# Minibinder design against an Actinomycetota pyridoxamine 5'-phosphate oxidase N-terminal domain-containing protein

Target sequence: MTSTDHPTIPIPTDIRALLDAPNYVHLSTLRADGSPRNQVVWVGLEGDHVLVCTADWSWKAKDMRRDPRVGLSVVDMADPYRMATLKGRVVEKRRDKDCRYMDPISVKYTNLSFPSRGPDRICFVIAIERAVQHTLGFVHNPS

Starting binder: HYTDDELVTMLEKFLKDEELLFMDFQEEMGLDDDDFFRIVRKYRRRNGYASASDDDDPDDFFQ

The predicted pose of the binder on its target:
């Protein structure tokens, strides 16, 4: 635990299920001026950590290298009123030039290995500080 | 003032240290984002890595 006063937590079971399934995750990172950036990402899980794998020159990688604070939100693709929001912090960066970490993630979403390799591949390991699950009572029936 | 080919060559040398990242090169060289992303794309092309598109946004999904 650092000076941030928010110890990390295990991922609650229902939220783990949302993140294990191939739902798209909205990642919030902080720009240099403190303003937010949002990106849709794939995620993986390793124990109670969330993995986000990307190129080290991407905007989200620059943000996370500078400031480890992140937000995540996820909506169940099968029931869009089942959702979660998470507050996290990057605790580790790993090289991934051979997609050791990205390949299992790619397989989760597409049943195919990731098509891009290189020394610019990196993975961020995100510990979770807070997680809240909501299931709303609306019936989704757009026409 | 360096040409793009010179910058790619410098980046190749820079990355021989396995602890350094592409973004460390940007900081070292003082490159703005447009120049940096152009050099990264040229590096990838020269070194045979898969290219999605030379005009892709660096935050495109899955990059």
């Amino acid at each position: 635990m650092t000076s941030t006063d928010h110890p990390t937590i295990p991922i609650p079971t229902d939220i783990r299920a949302l993140l294990d399934a191939p739902n798209y995750v909205h990642l919030s990172t902080l720009r240099a001026d403190g303003s937010p950036r949002n990106q849709v990402v794939w995620v993986g899980l390793e124990g109670d950590h969330v993995l986000v794998c990307t190129a080290d020159w991407s905007w989200k990688a620059k943000d996370m290298r500078r400031d480890p604070r992140v937000g995540l939100s996820v909506v169940d693709m099968a029931d869009p009123y089942r959702m979660a929001t998470l507050k996290g912090r990057v605790v580790e960066k790993r090289r991934d030039k051979d997609c050791r970490y990205m390949d299992p993630i790619s397989v989760k979403y597409t049943n195919l290995s990731f098509p891009s390799r290189g020394p610019d591949r990196i993975c961020f390991v995100i510990a979770i500080e807070r997680a809240v699950q909501h299931t709303l009572g609306f019936v989704h029936n757009p026409s | 003032h360096y040409t793009d080919d010179e910058l790619v060559t410098m980046l190749e040398k820079f990355l021989k240290d396995e602890e350094l990242l592409f973004m460390d090169f940007q900081e070292e060289m003082g490159l703005d984002d447009d120049d940096f992303f152009r050099i990264v794309r040229k590096y990838r092309r020269r070194n045979g890595y898969a290219s999605a598109s030379d005009d892709d946004d660096p935050d495109d999904f899955f990059q």

All structures and binding outcomes here were predicted by computation, not measured.

## The binder's tail and flanking loops

Trial 1 made L20A+F61P+Q63D. Binder L20 had grazed target R95, F61 had rested on target Y24, V40 and W42, and Q63 had touched target T54 and W57. Predicted affinity increased, making this the current lead. A20 hydrogen-bonded through its backbone to target R95, P61 made only light contact, and D63 hydrogen-bonded to target T54 and formed a salt bridge with target K60. That charge pairing may have helped, though the edits were not separated.

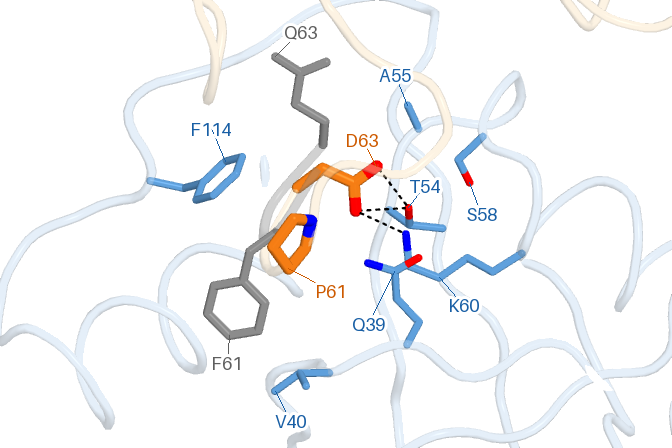
Q63D and F61P near target V40, T54 and K60, with old side chains gray, new ones orange and target residues blue. These views use one predicted model apiece and draw its polar contacts as dashes; the text goes by what most predictions agree on, which may be fewer bonds.

Trial 2 tried D32S+A52I+D63Q, replacing two residues without steady contacts and the partner of target K60. The variant came out behind in the prediction. I52 reached target W57, but neutral Q63 kept only backbone bonds, suggesting that the lost charge mattered.

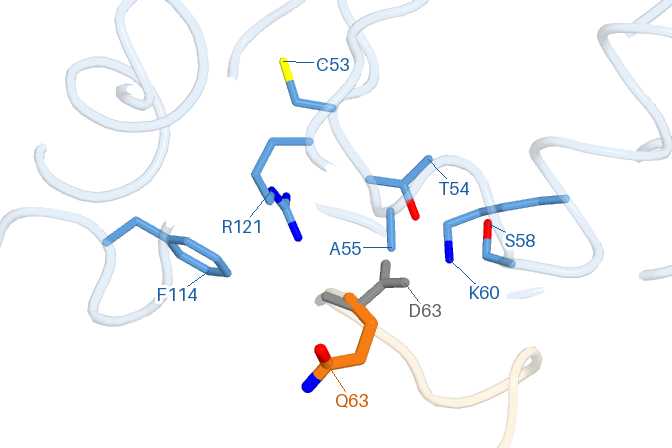
D63Q near target T54, A55 and K60.

Trial 3 combined L21F+R44N+D63T. Binder L21 had lain against target D56, R65 and R95, while R44 and D63 had paired with target D120 and K60, respectively. Predicted affinity decreased. F21 still packed, but both salt bridges disappeared, and either loss could have been responsible.

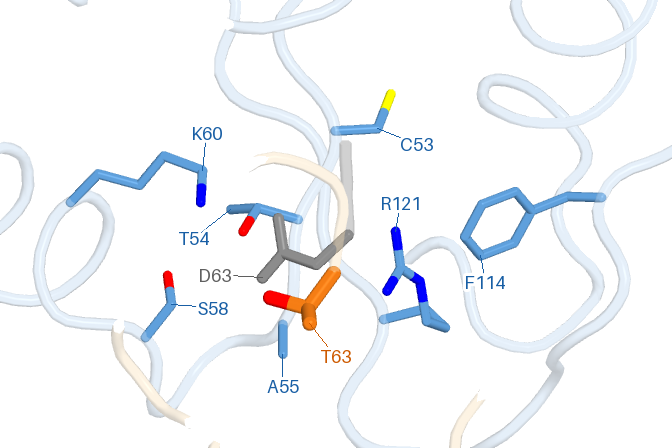
D63T near target T54, A55 and K60.

Trial 4 applied A52I alone, at a loop position with no steady contact. It was expected to be a stronger binder and became the current lead. I52 settled against target F114, probably burying more nonpolar surface than alanine could. Trial 2's setback therefore likely came from its other edits.

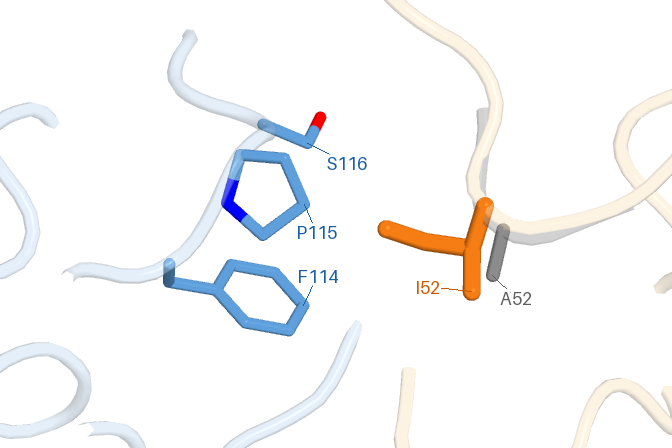
A52I beside target F114, P115 and S116.

Trial 5 made only D63N, at the aspartate bonded to target T54 and K60. Predicted affinity decreased sharply. The binder shifted, and N63 moved toward target V41, W42 and M102. Asparagine has nearly aspartate's shape without its charge, so the charge appeared to hold the tail in place.

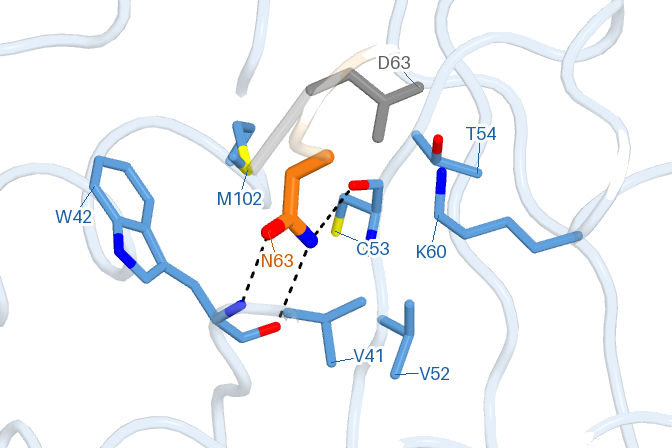
D63N among target W42, T54, K60 and M102.

## The face around target W57, W59 and R65

Trial 6 introduced H1M+M23T. Binder H1 had no steady contact, while M23 had packed against target D56, A61, K62 and R65. The pair came out ahead in the prediction and was carried forward. M1 stayed off the target, and T23 hydrogen-bonded to target D56 and R65. A small polar residue plausibly suited this charged patch, although M23T was not tested alone.

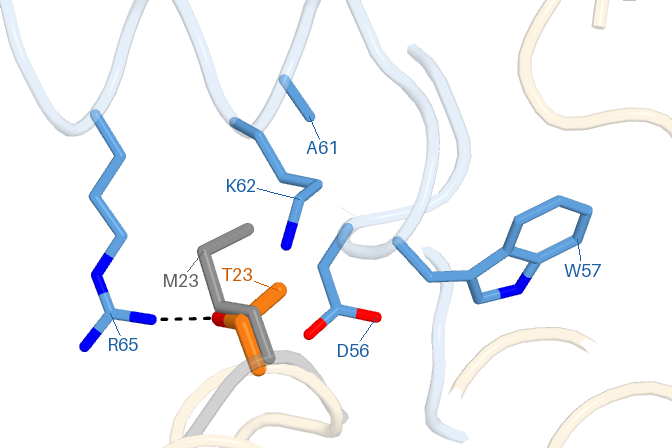
M23T near target D56, K62 and R65.

Trial 7 changed the tail with D57P+P58G+D60M. Binder D57 had brushed target W57, P58 had lain on target W57 and W59, and D60's backbone had bonded to target Q39. Predicted affinity rose, giving a new current lead. P57 packed against target W57, G58 kept a backbone bond to target W59, and M60's backbone bonded to target K60. Moving the proline may have fitted the loop better around the tryptophans.

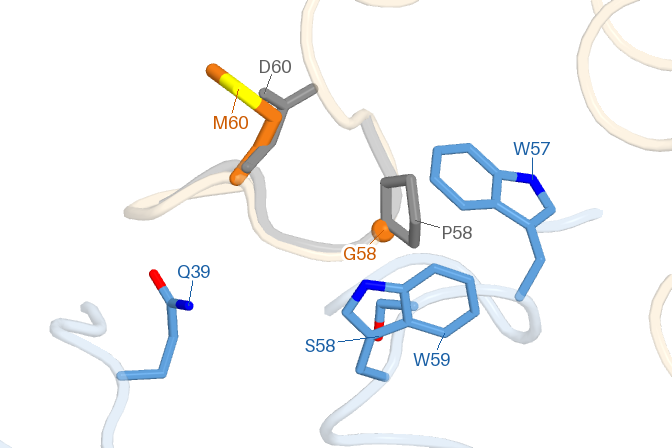
P58G and D60M near target Q39, W57 and W59.

Trial 8 tested E19M+L21F+Y49W. Binder E19's backbone had bonded to target R95, L21 had touched target D56 and R65, and Y49 had covered target R117, G118 and P119. The variant was expected to be a much weaker binder. It could not be placed reliably on the target, leaving the cause unresolved.

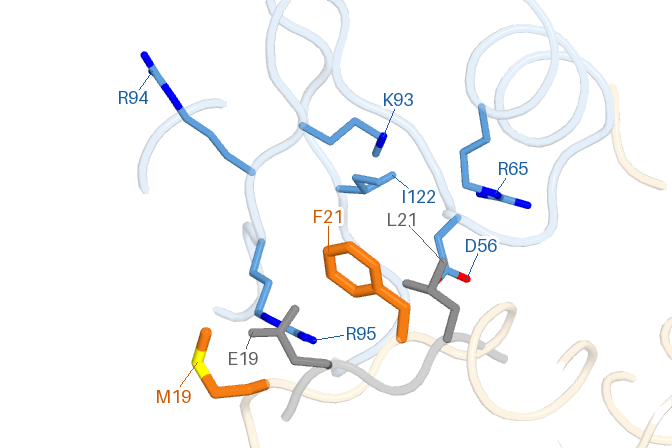
L21F and E19M near target D56, R65 and R95.

Trial 9 made T23Y+F37I+R44Q. Binder T23 had hydrogen-bonded to target R65, F37 had packed on target W57 and W59, and R44 had bonded to target S116, R117 and D120. This fell far behind in the prediction. I37 still touched both tryptophans, but Y23 lost the hydrogen bond and Q44 only grazed the target. The missing polar contacts were a plausible cause.

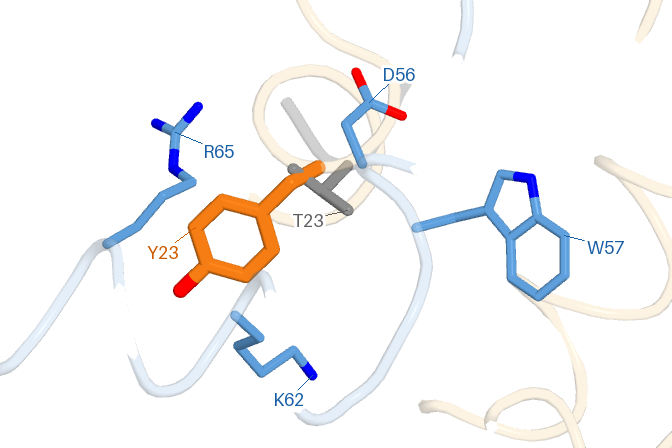
T23Y near target W57, K62 and R65.

Trial 10 paired F37Y+D59S. Binder F37 had sat against both tryptophans, and D59 had bonded to target Q39 and touched target W59. Predicted affinity decreased. Y37 added a hydrogen bond to the backbone of target W57, but S59 kept only its backbone bond, and neighboring M60 and F62 lost theirs, suggesting a looser tail.

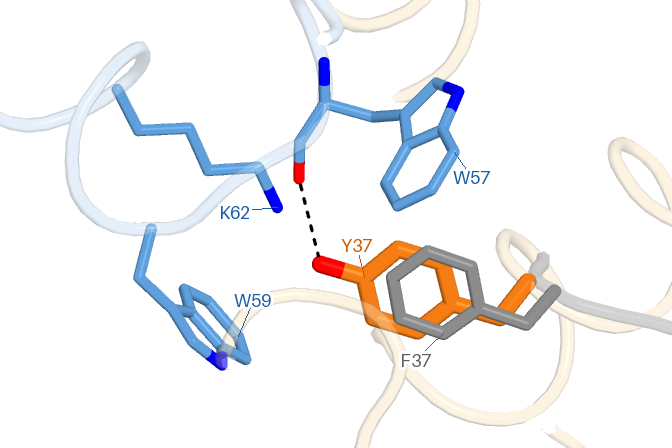
F37Y beside target W57, W59 and K62.

Trial 11 made D56N, at a binder aspartate hydrogen-bonded to target W59. Predicted affinity was essentially unchanged, and the current lead stayed. N56 had no steady contact, so that bond probably contributed little.

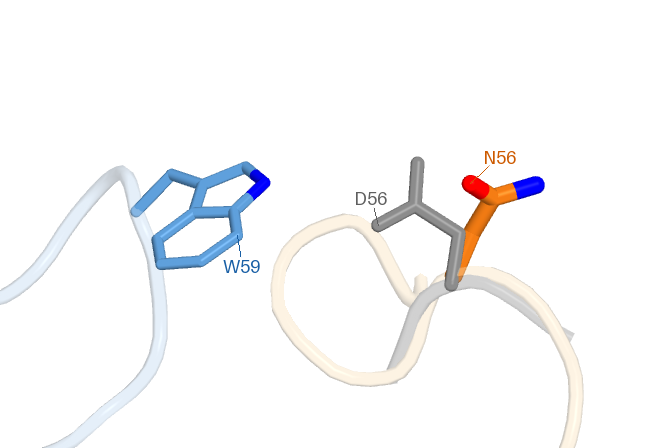
The binder's D56N beside target W59.

## The edges near target R95, P119 and V40

Trial 12 combined L21D+M60F+D63F. Binder L21 had packed on target D56 and R65, while M60's backbone and D63's side chain had engaged target K60. Predicted affinity dropped steeply. D21 formed salt bridges with target R65, K93 and R95, but sat close to the like charge of target D56, and the preceding loop lost its bonds to target R95. F60 touched target W57, and F63 traded its salt bridge for packing on target W42, M102 and F114. Losing D63's charge could again explain much of the decline.

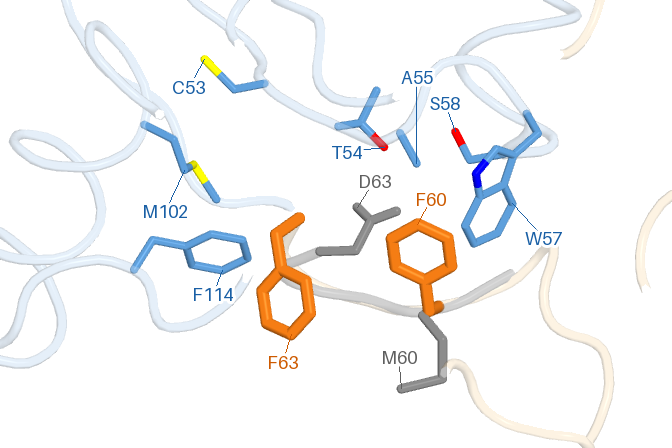
D63F and M60F near target T54, W57, M102 and F114.

Trial 13 tried D24T+Y43F+S51P. Binder D24 had formed a salt bridge with target R65, Y43 had rested on target P119, and S51 had no steady partner. The variant came out ahead in the prediction and became the current lead. F43 kept the packing, while T24 and P51 made no steady contact. The contacts did not explain the gain, though proline may have stiffened the loop.

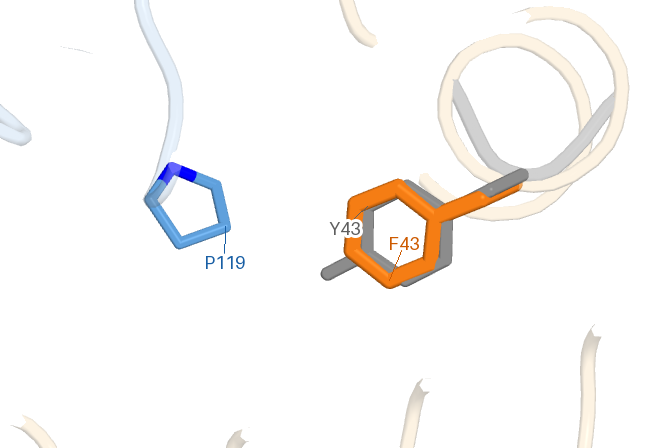
Y43F against target P119.

Trial 14 made F37L+F62I. Binder F37 had lain on target W57 and W59, and F62 on target Y24, V40, V41 and W42. A far weaker binder was predicted. L37 still touched both tryptophans, whereas I62 stopped packing on the valines. Smaller aliphatic side chains probably covered these aromatic surfaces less well, at one site or both.

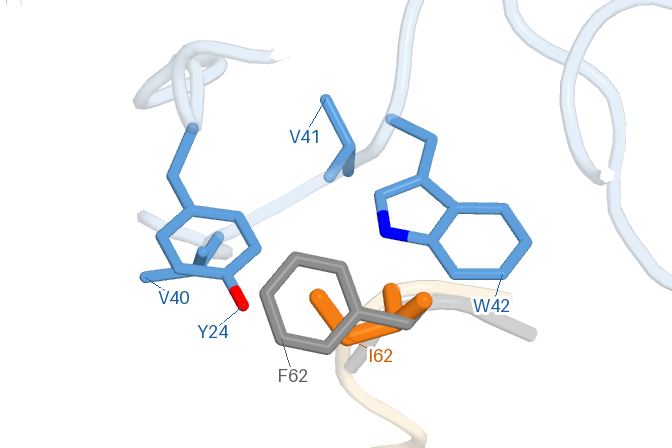
F62I among target Y24, V40, V41 and W42.

## The tryptophan pair and the loop from target S116 to D120

Trial 15 applied F37Y alone, at the ring lying against target W57 and W59. Predicted affinity decreased. Y37 packed only on target W57, and binder D56 lost its bond to target W59. Since trial 10's tyrosine had touched both rings and also trailed, the hydroxyl may simply have been unwelcome in this nonpolar site.

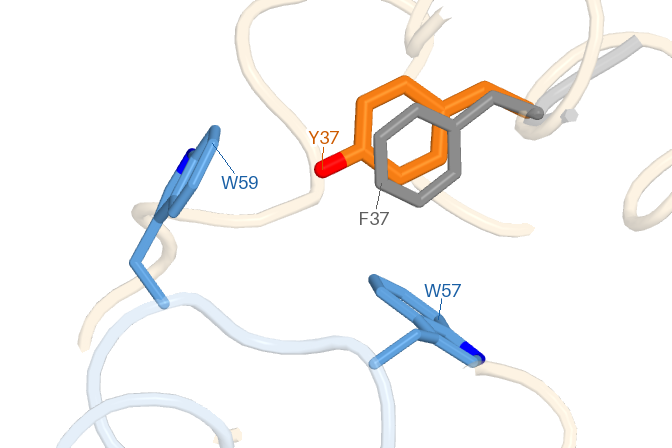
F37Y beside target W57 and W59.

Trial 16 introduced D33Q+R44L+A50G. Binder D33 had touched target W59, R44 had bonded to target S116, R117 and D120, and A50 had skimmed target P115 and S116. Predicted affinity fell greatly, and no reliable bound arrangement emerged. Leucine could supply neither arginine's charge nor its hydrogen bonds, a possible cause.

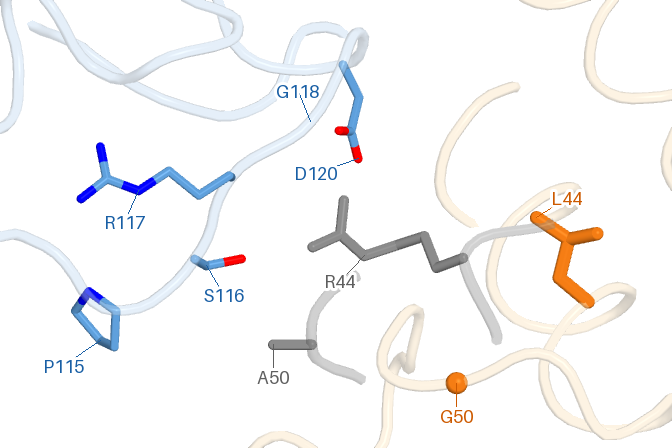
R44L and A50G, overlaid on the earlier design's pose, near target S116, R117 and D120.

Trial 17 tested D33V+R44N+I52Y. Binder D33 and R44 had held the same contacts, and I52 had packed on target W57. The variant came out far behind in the prediction, with its placement uncertain. Every replacement of R44 had now accompanied a decline, pointing to a role for its long, charged side chain, though other edits were always present.

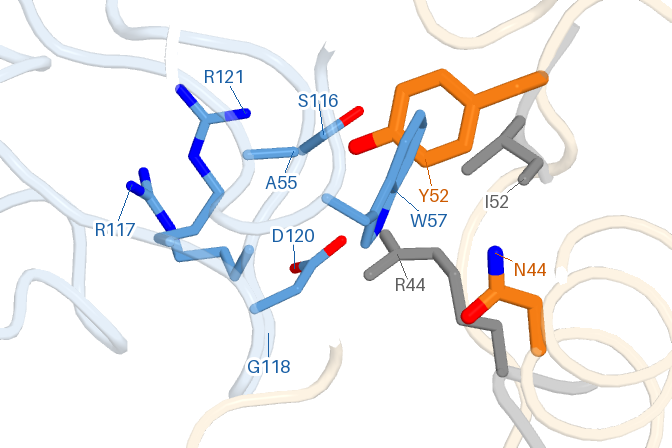
R44N and I52Y near target W57, S116 and D120.

Trial 18 made F22I+P61G+F62Y. Binder F22 had packed against target D56, W57, P119 and D120, P61 against target Q39 and V40, and F62 against the patch around target W42. This was expected to be a much weaker binder. No dependable complex was obtained, so lost ring packing, a floppier tail and the added hydroxyl all remained possible causes.

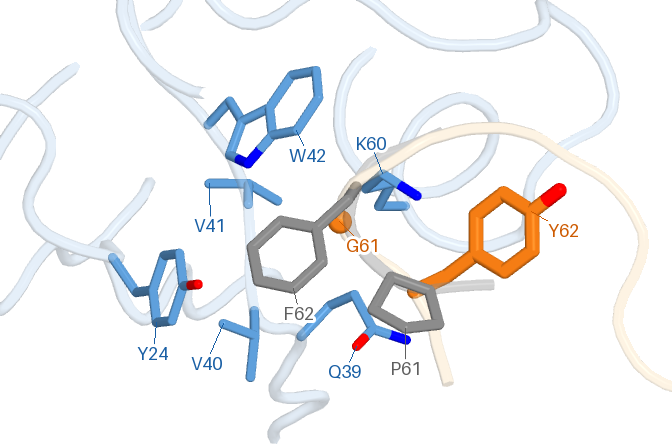
F62Y and P61G, overlaid on the earlier design's pose, near target Y24, V40 and W42.

## The whole interface

The best design came from trial 13 and carried the edits of trials 1, 4, 6, 7 and 13. Its predicted affinity was far above the starting binder's, and its interface was modelled with confidence.

Final binder: MYTDDELVTMLEKFLKDEEALFTTFQEEMGLDDDDFFRIVRKFRRRNGYAPISDDDPGDMPFD

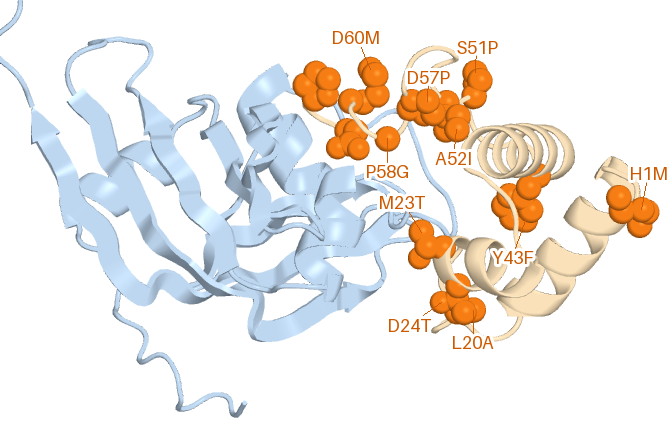
The final complex, with the target pale blue, the binder pale orange and side chains that differ from the start as orange spheres.

The predictions favored nonpolar cover for target W57 and W59, flanked by well-placed charges. Single edits gave the firmest evidence: aspartate at binder position 63, facing target T54 and K60; phenylalanine over tyrosine at 37, against the tryptophans; and isoleucine over alanine at 52.

Combined edits suggested keeping binder R44 for target S116 and D120, F22 near target W57 and P119, and F62 on the patch around target W42. They also supported a small polar residue at 23, leucine at 21 and the proline-glycine pair at 57 and 58. Binder D24's salt bridge and D56's hydrogen bond appeared dispensable.

The predictions argued against neutralizing D63 or R44, shrinking or hydroxylating F37 or F62, and placing an acid at binder position 21, beside target D56.